The target is adenylate kinase from Agathobacter rectalis.

Target sequence: MKIIMLGAPGAGKGTQAKQIAAKYSIPHISTGDIFRANIKNGTELGKKAKTYMDQGALVPDELTCDLVMDRIQQDDCKNGFVLDGFPRTIPQAKALDDALTKIGEKMDYAIDVDVPDENIVNRMGGRRACLNCGATYHIVFNPTKVEGKCDACGADTVLRDDDKPETVQKRLAVYHEQTQPLIEYYDKQGILKSVDGTKPMDEVFSAIVGILGE

Starting binder sequence: SRYRRKRRRLVQLLASLLEKVEEKGWAEVVEEFKPQIEEIFALLELFDPQDDELDELKQQFRQLYKNPDRSPASQEKVIEIIEDLMIIVAIM

Predicted complex (target, then binder):
Amino acid sequence: MKIIMLGAPGAGKGTQAKQIAAKYSIPHISTGDIFRANIKNGTELGKKAKTYMDQGALVPDELTCDLVMDRIQQDDCKNGFVLDGFPRTIPQAKALDDALTKIGEKMDYAIDVDVPDENIVNRMGGRRACLNCGATYHIVFNPTKVEGKCDACGADTVLRDDDKPETVQKRLAVYHEQTQPLIEYYDKQGILKSVDGTKPMDEVFSAIVGILGE
Amino acid sequence: SRYRRKRRRLVQLLASLLEKVEEKGWAEVVEEFKPQIEEIFALLELFDPQDDELDELKQQFRQLYKNPDRSPASQEKVIEIIEDLMIIVAIM
């Protein structure tokens, strides 16, 4: 079962990806983790990637795809995997599809956790963070015991600059421009499945399990 | 794409900042290179945080920027954050 996770910032995509990975006993795969592991272990692909970054250069999409393909062909991926954060662009999606075809494979689902922009703005606007210890809260869904004070360390909680409505709107505009075309790409392939991400987390997960099957 | 040039600029700024932090220490870098750090934050806002780690790293970086100190722990943490940001931005 080969799954791509899609969703806007704050939609809950990462939480759902982890729950899917746990339920179906398949890896949750992030490209950042793949690169860090290869760089740390000094693999040939990791050394190539580090050379680009040390020179202030971007890593070519071909190298990123090679690292992803190397990871998904490992034994723990034989029953499938959940890709989170890759592909991010149409060229990357095409490169992944071409590479999978060469080994007789294809993606099974692209799961879109669909949340309207105004719901994301409201969710992020309620988030509070402790800058002292890094704990996070939400004024409605996970409030502190004492308003404005971290439960863990007692320091003030703050609304982060990134969570302010105007900043969240900019983040959403980037998402709609850069990543939303993937929705259409996978819809044209007939593998896009959208779920209502405005529901409670357990209901969203149940809807995804209904799509993926038991 | 239109963001490719901005991504390259961001990786270059992060690599440059890393060298400065290793040479001078974080507290001095914050004092001397504020425009460069502000440009890094502005460029980071242009990228979709589909990766939850990017959001977490941006938050930790802002925290260390707002409250700089000379401790070896903060120095090591800043270096780790800059290195991890470089990875994520370079592979987008």

All structures and binding effects here are computed rather than measured, and may be mistaken.

The first step, L46F with D51W, is predicted to be deleterious. Binder Asp51, in a loop, forms a salt bridge with target Arg88; tryptophan lies against Arg88 and Gly85 but cannot pair with the charge. Position 46 only grazes target Val174 either way, so the lost pairing is the likelier cause. The starting sequence remains the working design.

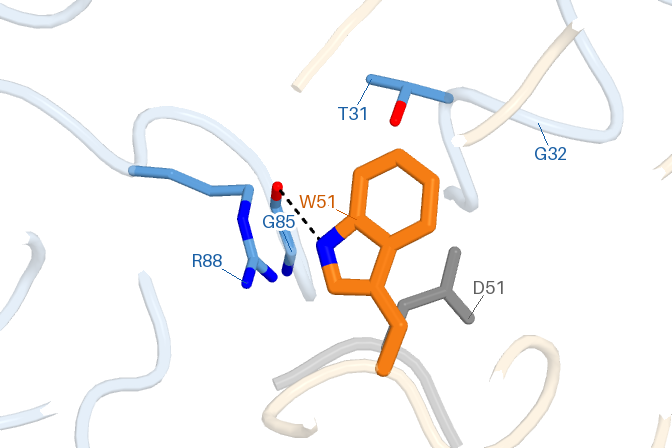
D51W with target Gly85 and Arg88; the old side chain is gray, the new one orange and target residues blue. In every panel, a dashed line is a polar contact in that particular model; some don't hold up in repeat predictions, and the text doesn't count them.

Y3F with E45R is predicted to be neutral and is not kept. In binder helix 1, Phe3 gives up tyrosine's hydrogen bond to target Glu177 but still touches it. In helix 2, Arg45 turns a repulsion from target Asp162 into a salt bridge. Bridges to target Arg88 and Arg171 disappear elsewhere, perhaps cancelling the benefit.

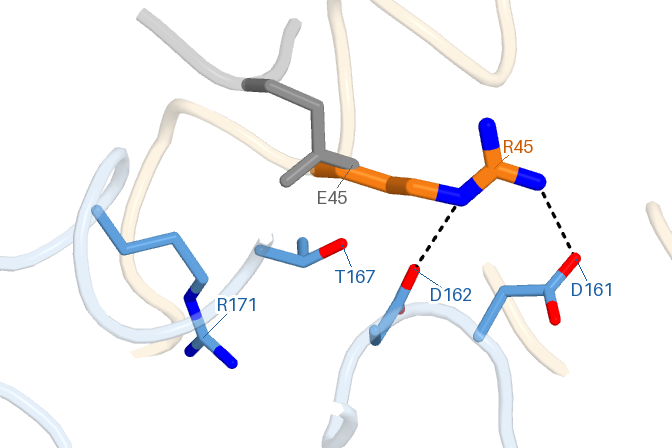
E45R with target Asp162 and Thr167.

Y3R and A90W together bring no predicted change and are set aside. Trp90, in helix 4, reaches beyond alanine's contact with target Met53 to Phe35, Ile39 and Tyr52, but loses the backbone hydrogen bond to Val59. Arg3 bonds to target Gln178 instead of Glu177. The broader hydrophobic contact may merely offset what is lost.

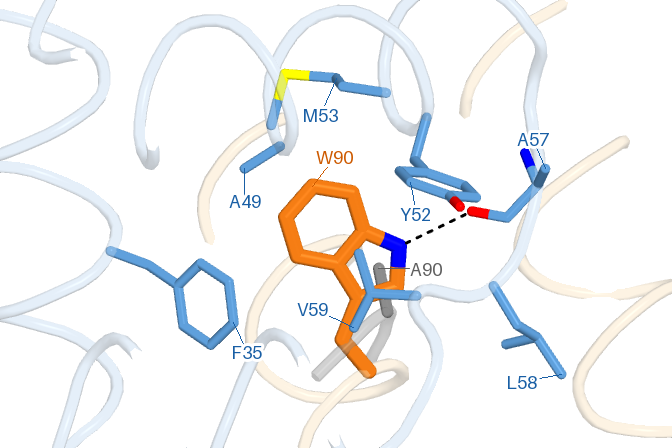
A90W among target Phe35, Tyr52, Met53 and Val59.

The next step, R8Q with E45L, is predicted to be tolerated, without gain, so the working design stands. Gln8 stays against target Leu58 and adds a hydrogen bond to the Gly56 backbone. Leu45 removes an acid from beside target Asp162, but binder Asp55 now approaches that residue, so the repulsion may simply have moved.

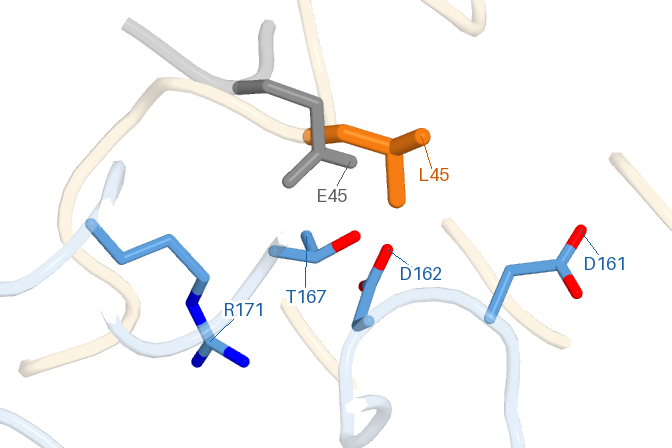
E45L beside target Asp161, Asp162 and Thr167.

With Y3N, M86F and I87V, the design is expected to be a weaker binder and is dropped. Ile87, in helix 4, touches target Phe35, Arg36, Ile39 and Met53; the shorter valine retains only Phe35 and Met53. Asn3 loses target Glu177, while Phe86 settles against target Met53 and Gly56. Poorer filling at 87 is plausible, though not isolated.

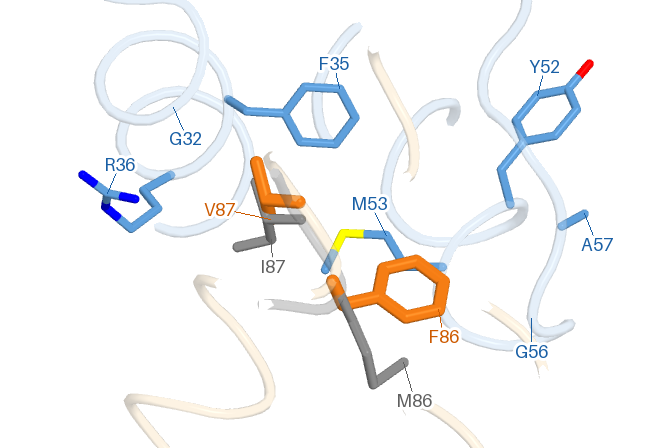
I87V and M86F with target Phe35, Arg36, Met53 and Gly56.

Y3M with R4Y is predicted to be neutral and is not adopted. Met3 makes no lasting target contact, and Tyr4 rests on target Leu58 as arginine did. The hold of Tyr3 on target Glu177 and Gln178 therefore looks dispensable here.

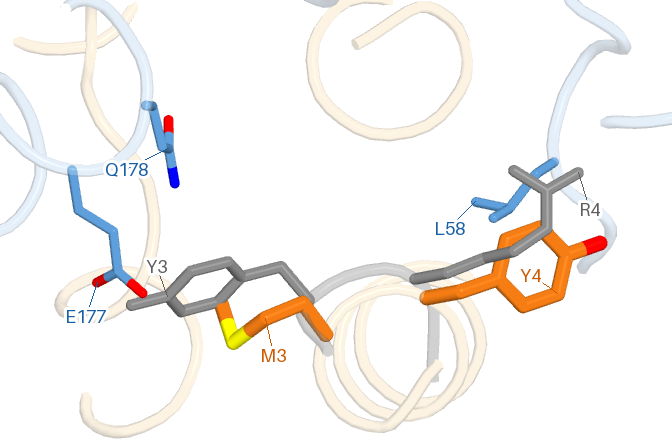
Y3M and R4Y near target Leu58, Glu177 and Gln178.

Q12L, Q63L and I87W leave predicted binding about the same and are not retained. Trp87 hydrogen-bonds to the target's Thr31 backbone and reaches Ala49 and Leu67. Leu63, in helix 3, trades a hydrogen bond to target Leu131 for wider contact along that stretch, and Leu12 stays on target Gly56. Salt bridges lost at target Glu177 and Arg88 may balance these additions.

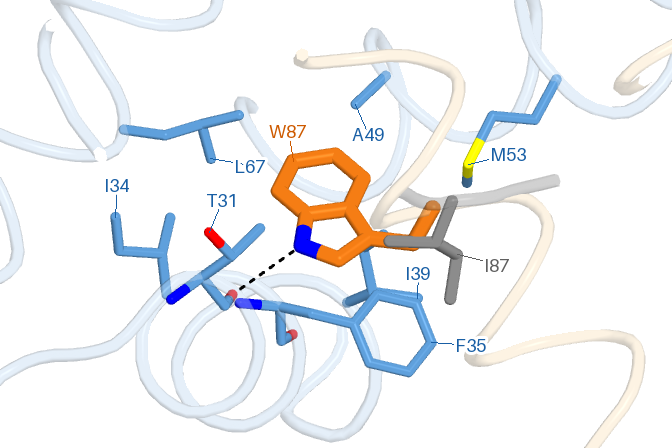
I87W among target Thr31, Phe35, Ala49 and Leu67.

Q50L with I91T gives a large predicted gain and becomes the working design. At the end of helix 2, Gln50 lay against target Lys13 and Thr179; Leu50 instead meets Tyr175 and Gln178, where the aromatic ring should suit a nonpolar partner. Thr91, in helix 4, keeps isoleucine's contacts with target Phe35 and Val59, leaves Thr31, and bonds through its backbone to Gln92. Binder Asp48 also gains a salt bridge to target Arg171. The binder seems to reseat, and neither mutation can be credited alone.

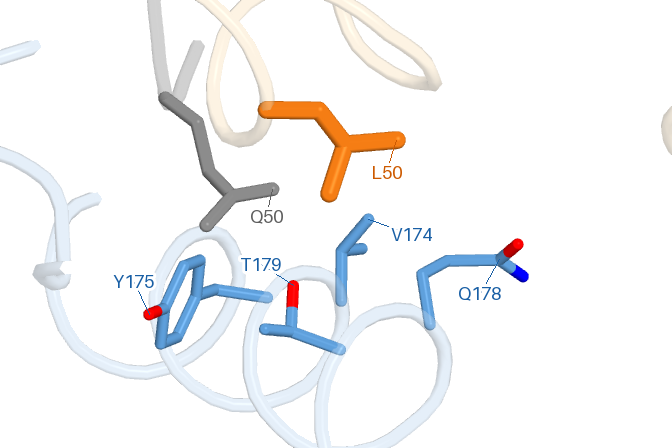
Q50L with target Tyr175, Gln178 and Thr179, the old binder laid onto the new pose.

D52L with A90G is predicted to be severely damaging and is discarded. Asp52, at the start of helix 3, pairs with target Lys13, whereas leucine merely touches Gly14. Gly90 preserves the backbone bond to target Val59 but has no methyl group to rest on Met53, and may also loosen its helix. Either loss could matter.

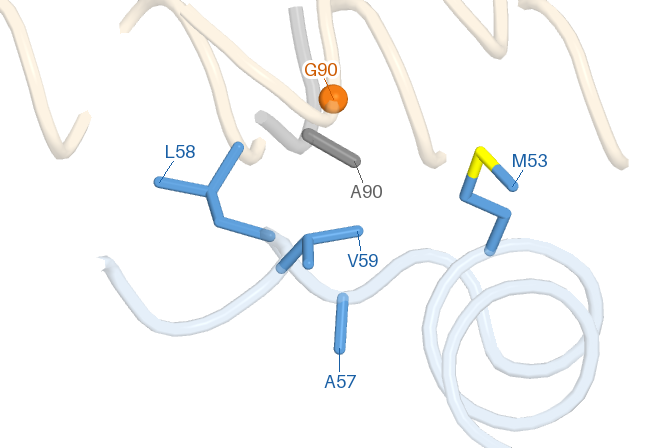
A90G with target Met53 and Val59.

A predicted loss follows from D55K, K58E and M86W, so none is kept. Binder Asp55 and Lys58 pair with target Arg171 and Asp162, respectively. After the reversal, Lys55 takes over Asp162 but sits near the positive Arg171, which Glu58 hardly reaches. Trp86 adds target Lys50 to its Met53 contact. The original charge arrangement on helix 3 appears the better match.

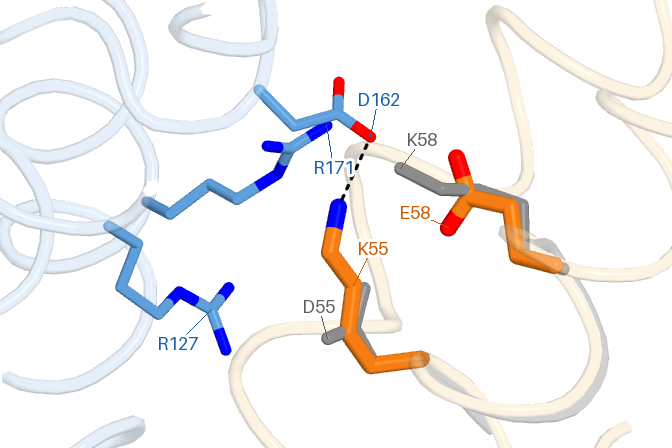
D55K and K58E with target Asp162 and Arg171.

R8M with D51E is predicted to be deleterious and is rejected. Met8 keeps the contact with target Leu58, but Glu51 loses target Arg88 despite retaining its charge. As with tryptophan earlier, this suggests that the short aspartate fits best, although its bridge also lapsed in neutral steps and may not be the whole explanation.

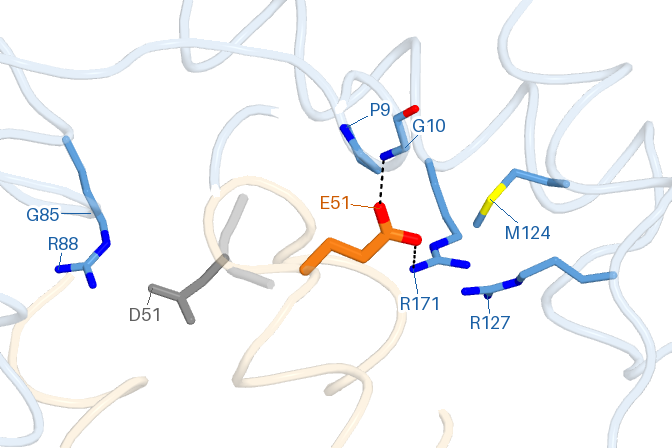
D51E near target Gly85, Arg88 and Arg171.

The variant with Y3H and E53N is expected to be a much weaker binder and goes no further. Glu53, in helix 3, forms a salt bridge with target Arg36 that the shorter, uncharged asparagine cannot make. His3 only brushes target Glu177 and Gln178. Since position 3 has tolerated other replacements, Glu53 is the stronger suspect.

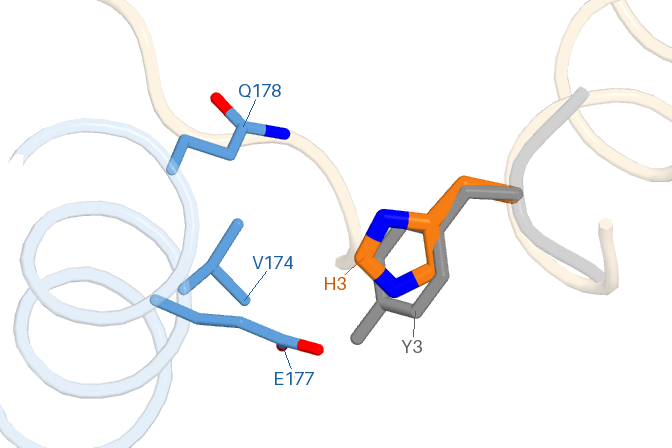
Y3H beside target Glu177 and Gln178.

R7K with V89E produces a large predicted loss, leaving the working design unchanged. Position 7 still rests on target Leu58, and position 89 scarcely reaches it before or after, so the direct contacts do not explain the result. Elsewhere, binder Leu50 loses target Gln178, and binder Met92 its backbone bond to target Gln92.

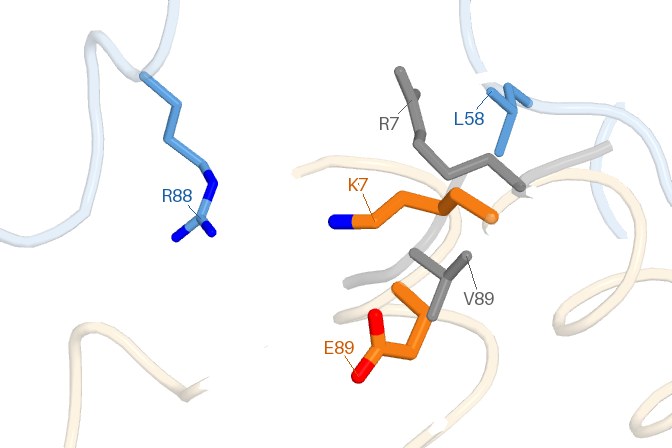
R7K and V89E with target Leu58 and Arg88.

A15Q with D48A is predicted to be beneficial, and both are carried forward. In helix 1, Ala15 hardly reaches the target, while the longer glutamine lies against target Asp54. Ala48 gives up the salt bridge to target Arg171, but the backbone of binder Leu46 gains a hydrogen bond to target Gln178. That bridge seems expendable, perhaps because binder Asp55 also pairs with Arg171.

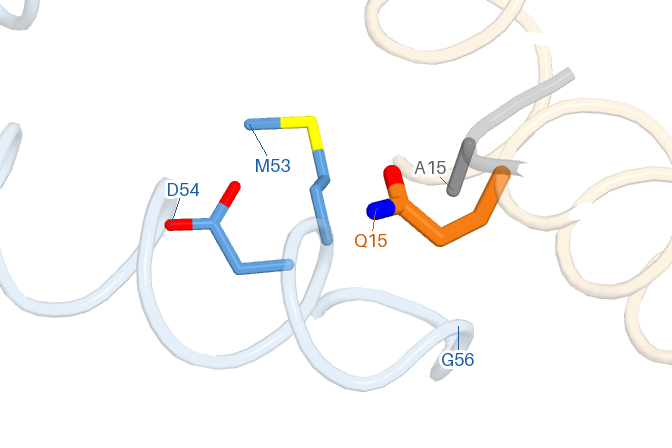
A15Q with target Met53, Asp54 and Gly56.

Combining L50W, D84F and M86Q is predicted to be strongly deleterious, and the set is dropped. Phe84, in helix 4, still touches target Arg36 but forfeits aspartate's salt bridge. Trp50 keeps target Tyr175 and Gln178 and adds Arg88, while Gln86 bonds to the target's Met53 backbone. The lost charge pair may outweigh these additions, though bulk at 50 could contribute.

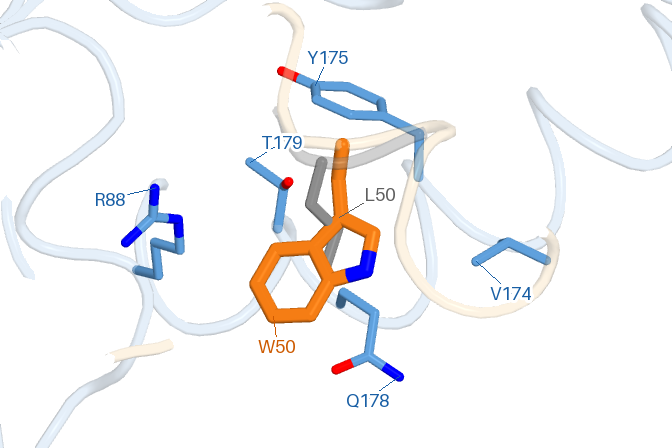
L50W among target Arg88, Tyr175 and Gln178.

R8H, Q12K and E45F yield what is expected to be a stronger binder, which becomes the working design. Glu45 paired with target Arg171 but lay near the acidic Asp162; Phe45 lies against Thr167, Lys170 and Arg171, whose aliphatic portions can support a ring. His8 keeps target Leu58 and bonds to the Gly56 backbone, while Lys12 stays on Gly56. Gln8 made that same bond in a neutral step, which points tentatively to the phenylalanine.

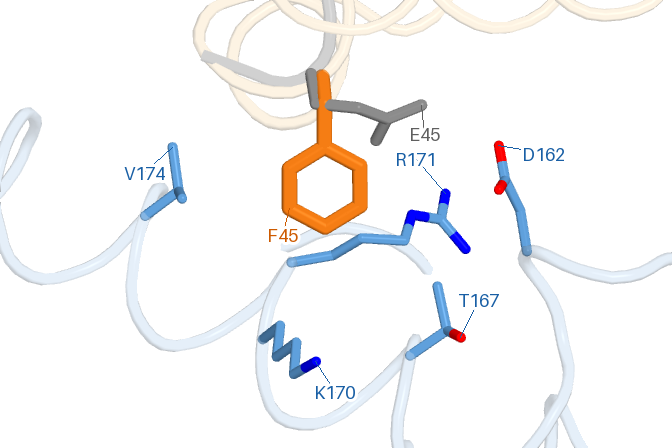
E45F with target Thr167, Lys170 and Arg171.

F47I with E53L brings a large predicted loss and is not kept. Phe47, in helix 2, only skims target Gln178, and isoleucine makes no stable contact. Leu53 escapes the repulsion from target Asp33 but loses the salt bridge to Arg36. This echoes the asparagine variant and suggests the bridge is worth the nearby like charge, although neither replacement was tested alone.

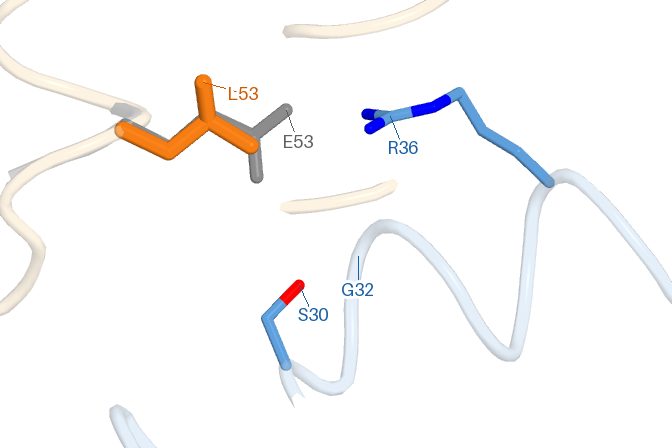
E53L near target Ser30, Gly32 and Arg36.

K58R with T91Y is predicted to be damaging and is set aside. Arg58 retains the bridge to target Asp162 but brings its charge close to Arg171. Tyr91 keeps target Phe35 and gains Thr31, Gly32 and Thr64, while leaving Val59. Repulsion at 58 or excess bulk at 91 could be responsible, and binder Glu56 also loses its bridge to target Arg160.

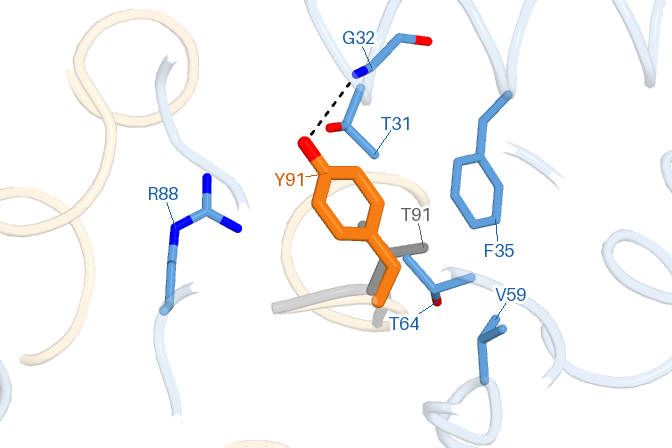
T91Y among target Thr31, Gly32, Phe35, Val59 and Thr64.

The best design overall carries R8H, Q12K, A15Q, E45F, D48A, Q50L and I91T. It is expected to be a much stronger binder than the start, and its interface is modelled with confidence.

Final sequence: SRYRRKRHRLVKLLQSLLEKVEEKGWAEVVEEFKPQIEEIFALLFLFAPLDDELDELKQQFRQLYKNPDRSPASQEKVIEIIEDLMIIVATM

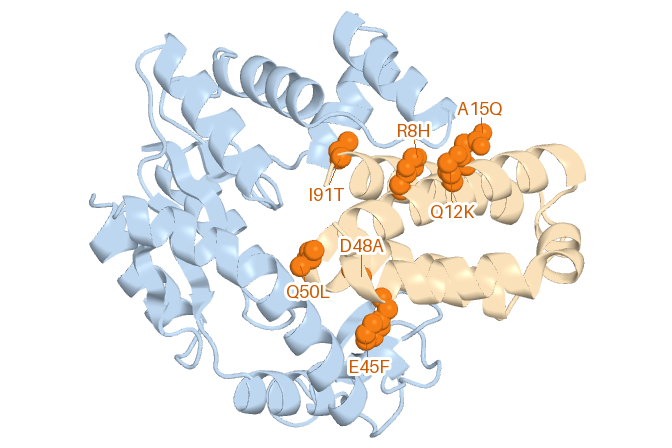
The final complex, with the target pale blue, the binder pale orange and side chains that differ from the start as orange spheres.

The predictions favor a binder with a charged center between closely fitted, largely nonpolar contacts. Binder Asp51, Asp52, Asp55 and Glu56 meet target Arg88, Lys13, Arg171 and Arg160, respectively; Glu53 and Asp84 share target Arg36, and Lys58 pairs with target Asp162. Helix 2 does best with an aromatic ring at 45, against target Thr167, Lys170 and Arg171, and leucine at 50, against target Tyr175. On helix 4, the modest side chains of Ile87, Ala90 and Thr91 suit the target's Phe35, Met53 and Val59 patch, supported by backbone hydrogen bonds. Helix 1 covers target Gly56 and Leu58, with hydrogen-bonding side chains favored at 8 and 15.

Because mutations came in groups, these individual preferences are inferences. The predictions argue against replacing the acids at 51, 52, 53 and 84, reversing the charges at 55 and 58, or shrinking 87 and 90. Nor do they reward bulk for its own sake: large aromatics at 50, 86, 87, 90 and 91 add contacts, yet none of those variants is predicted to bind better.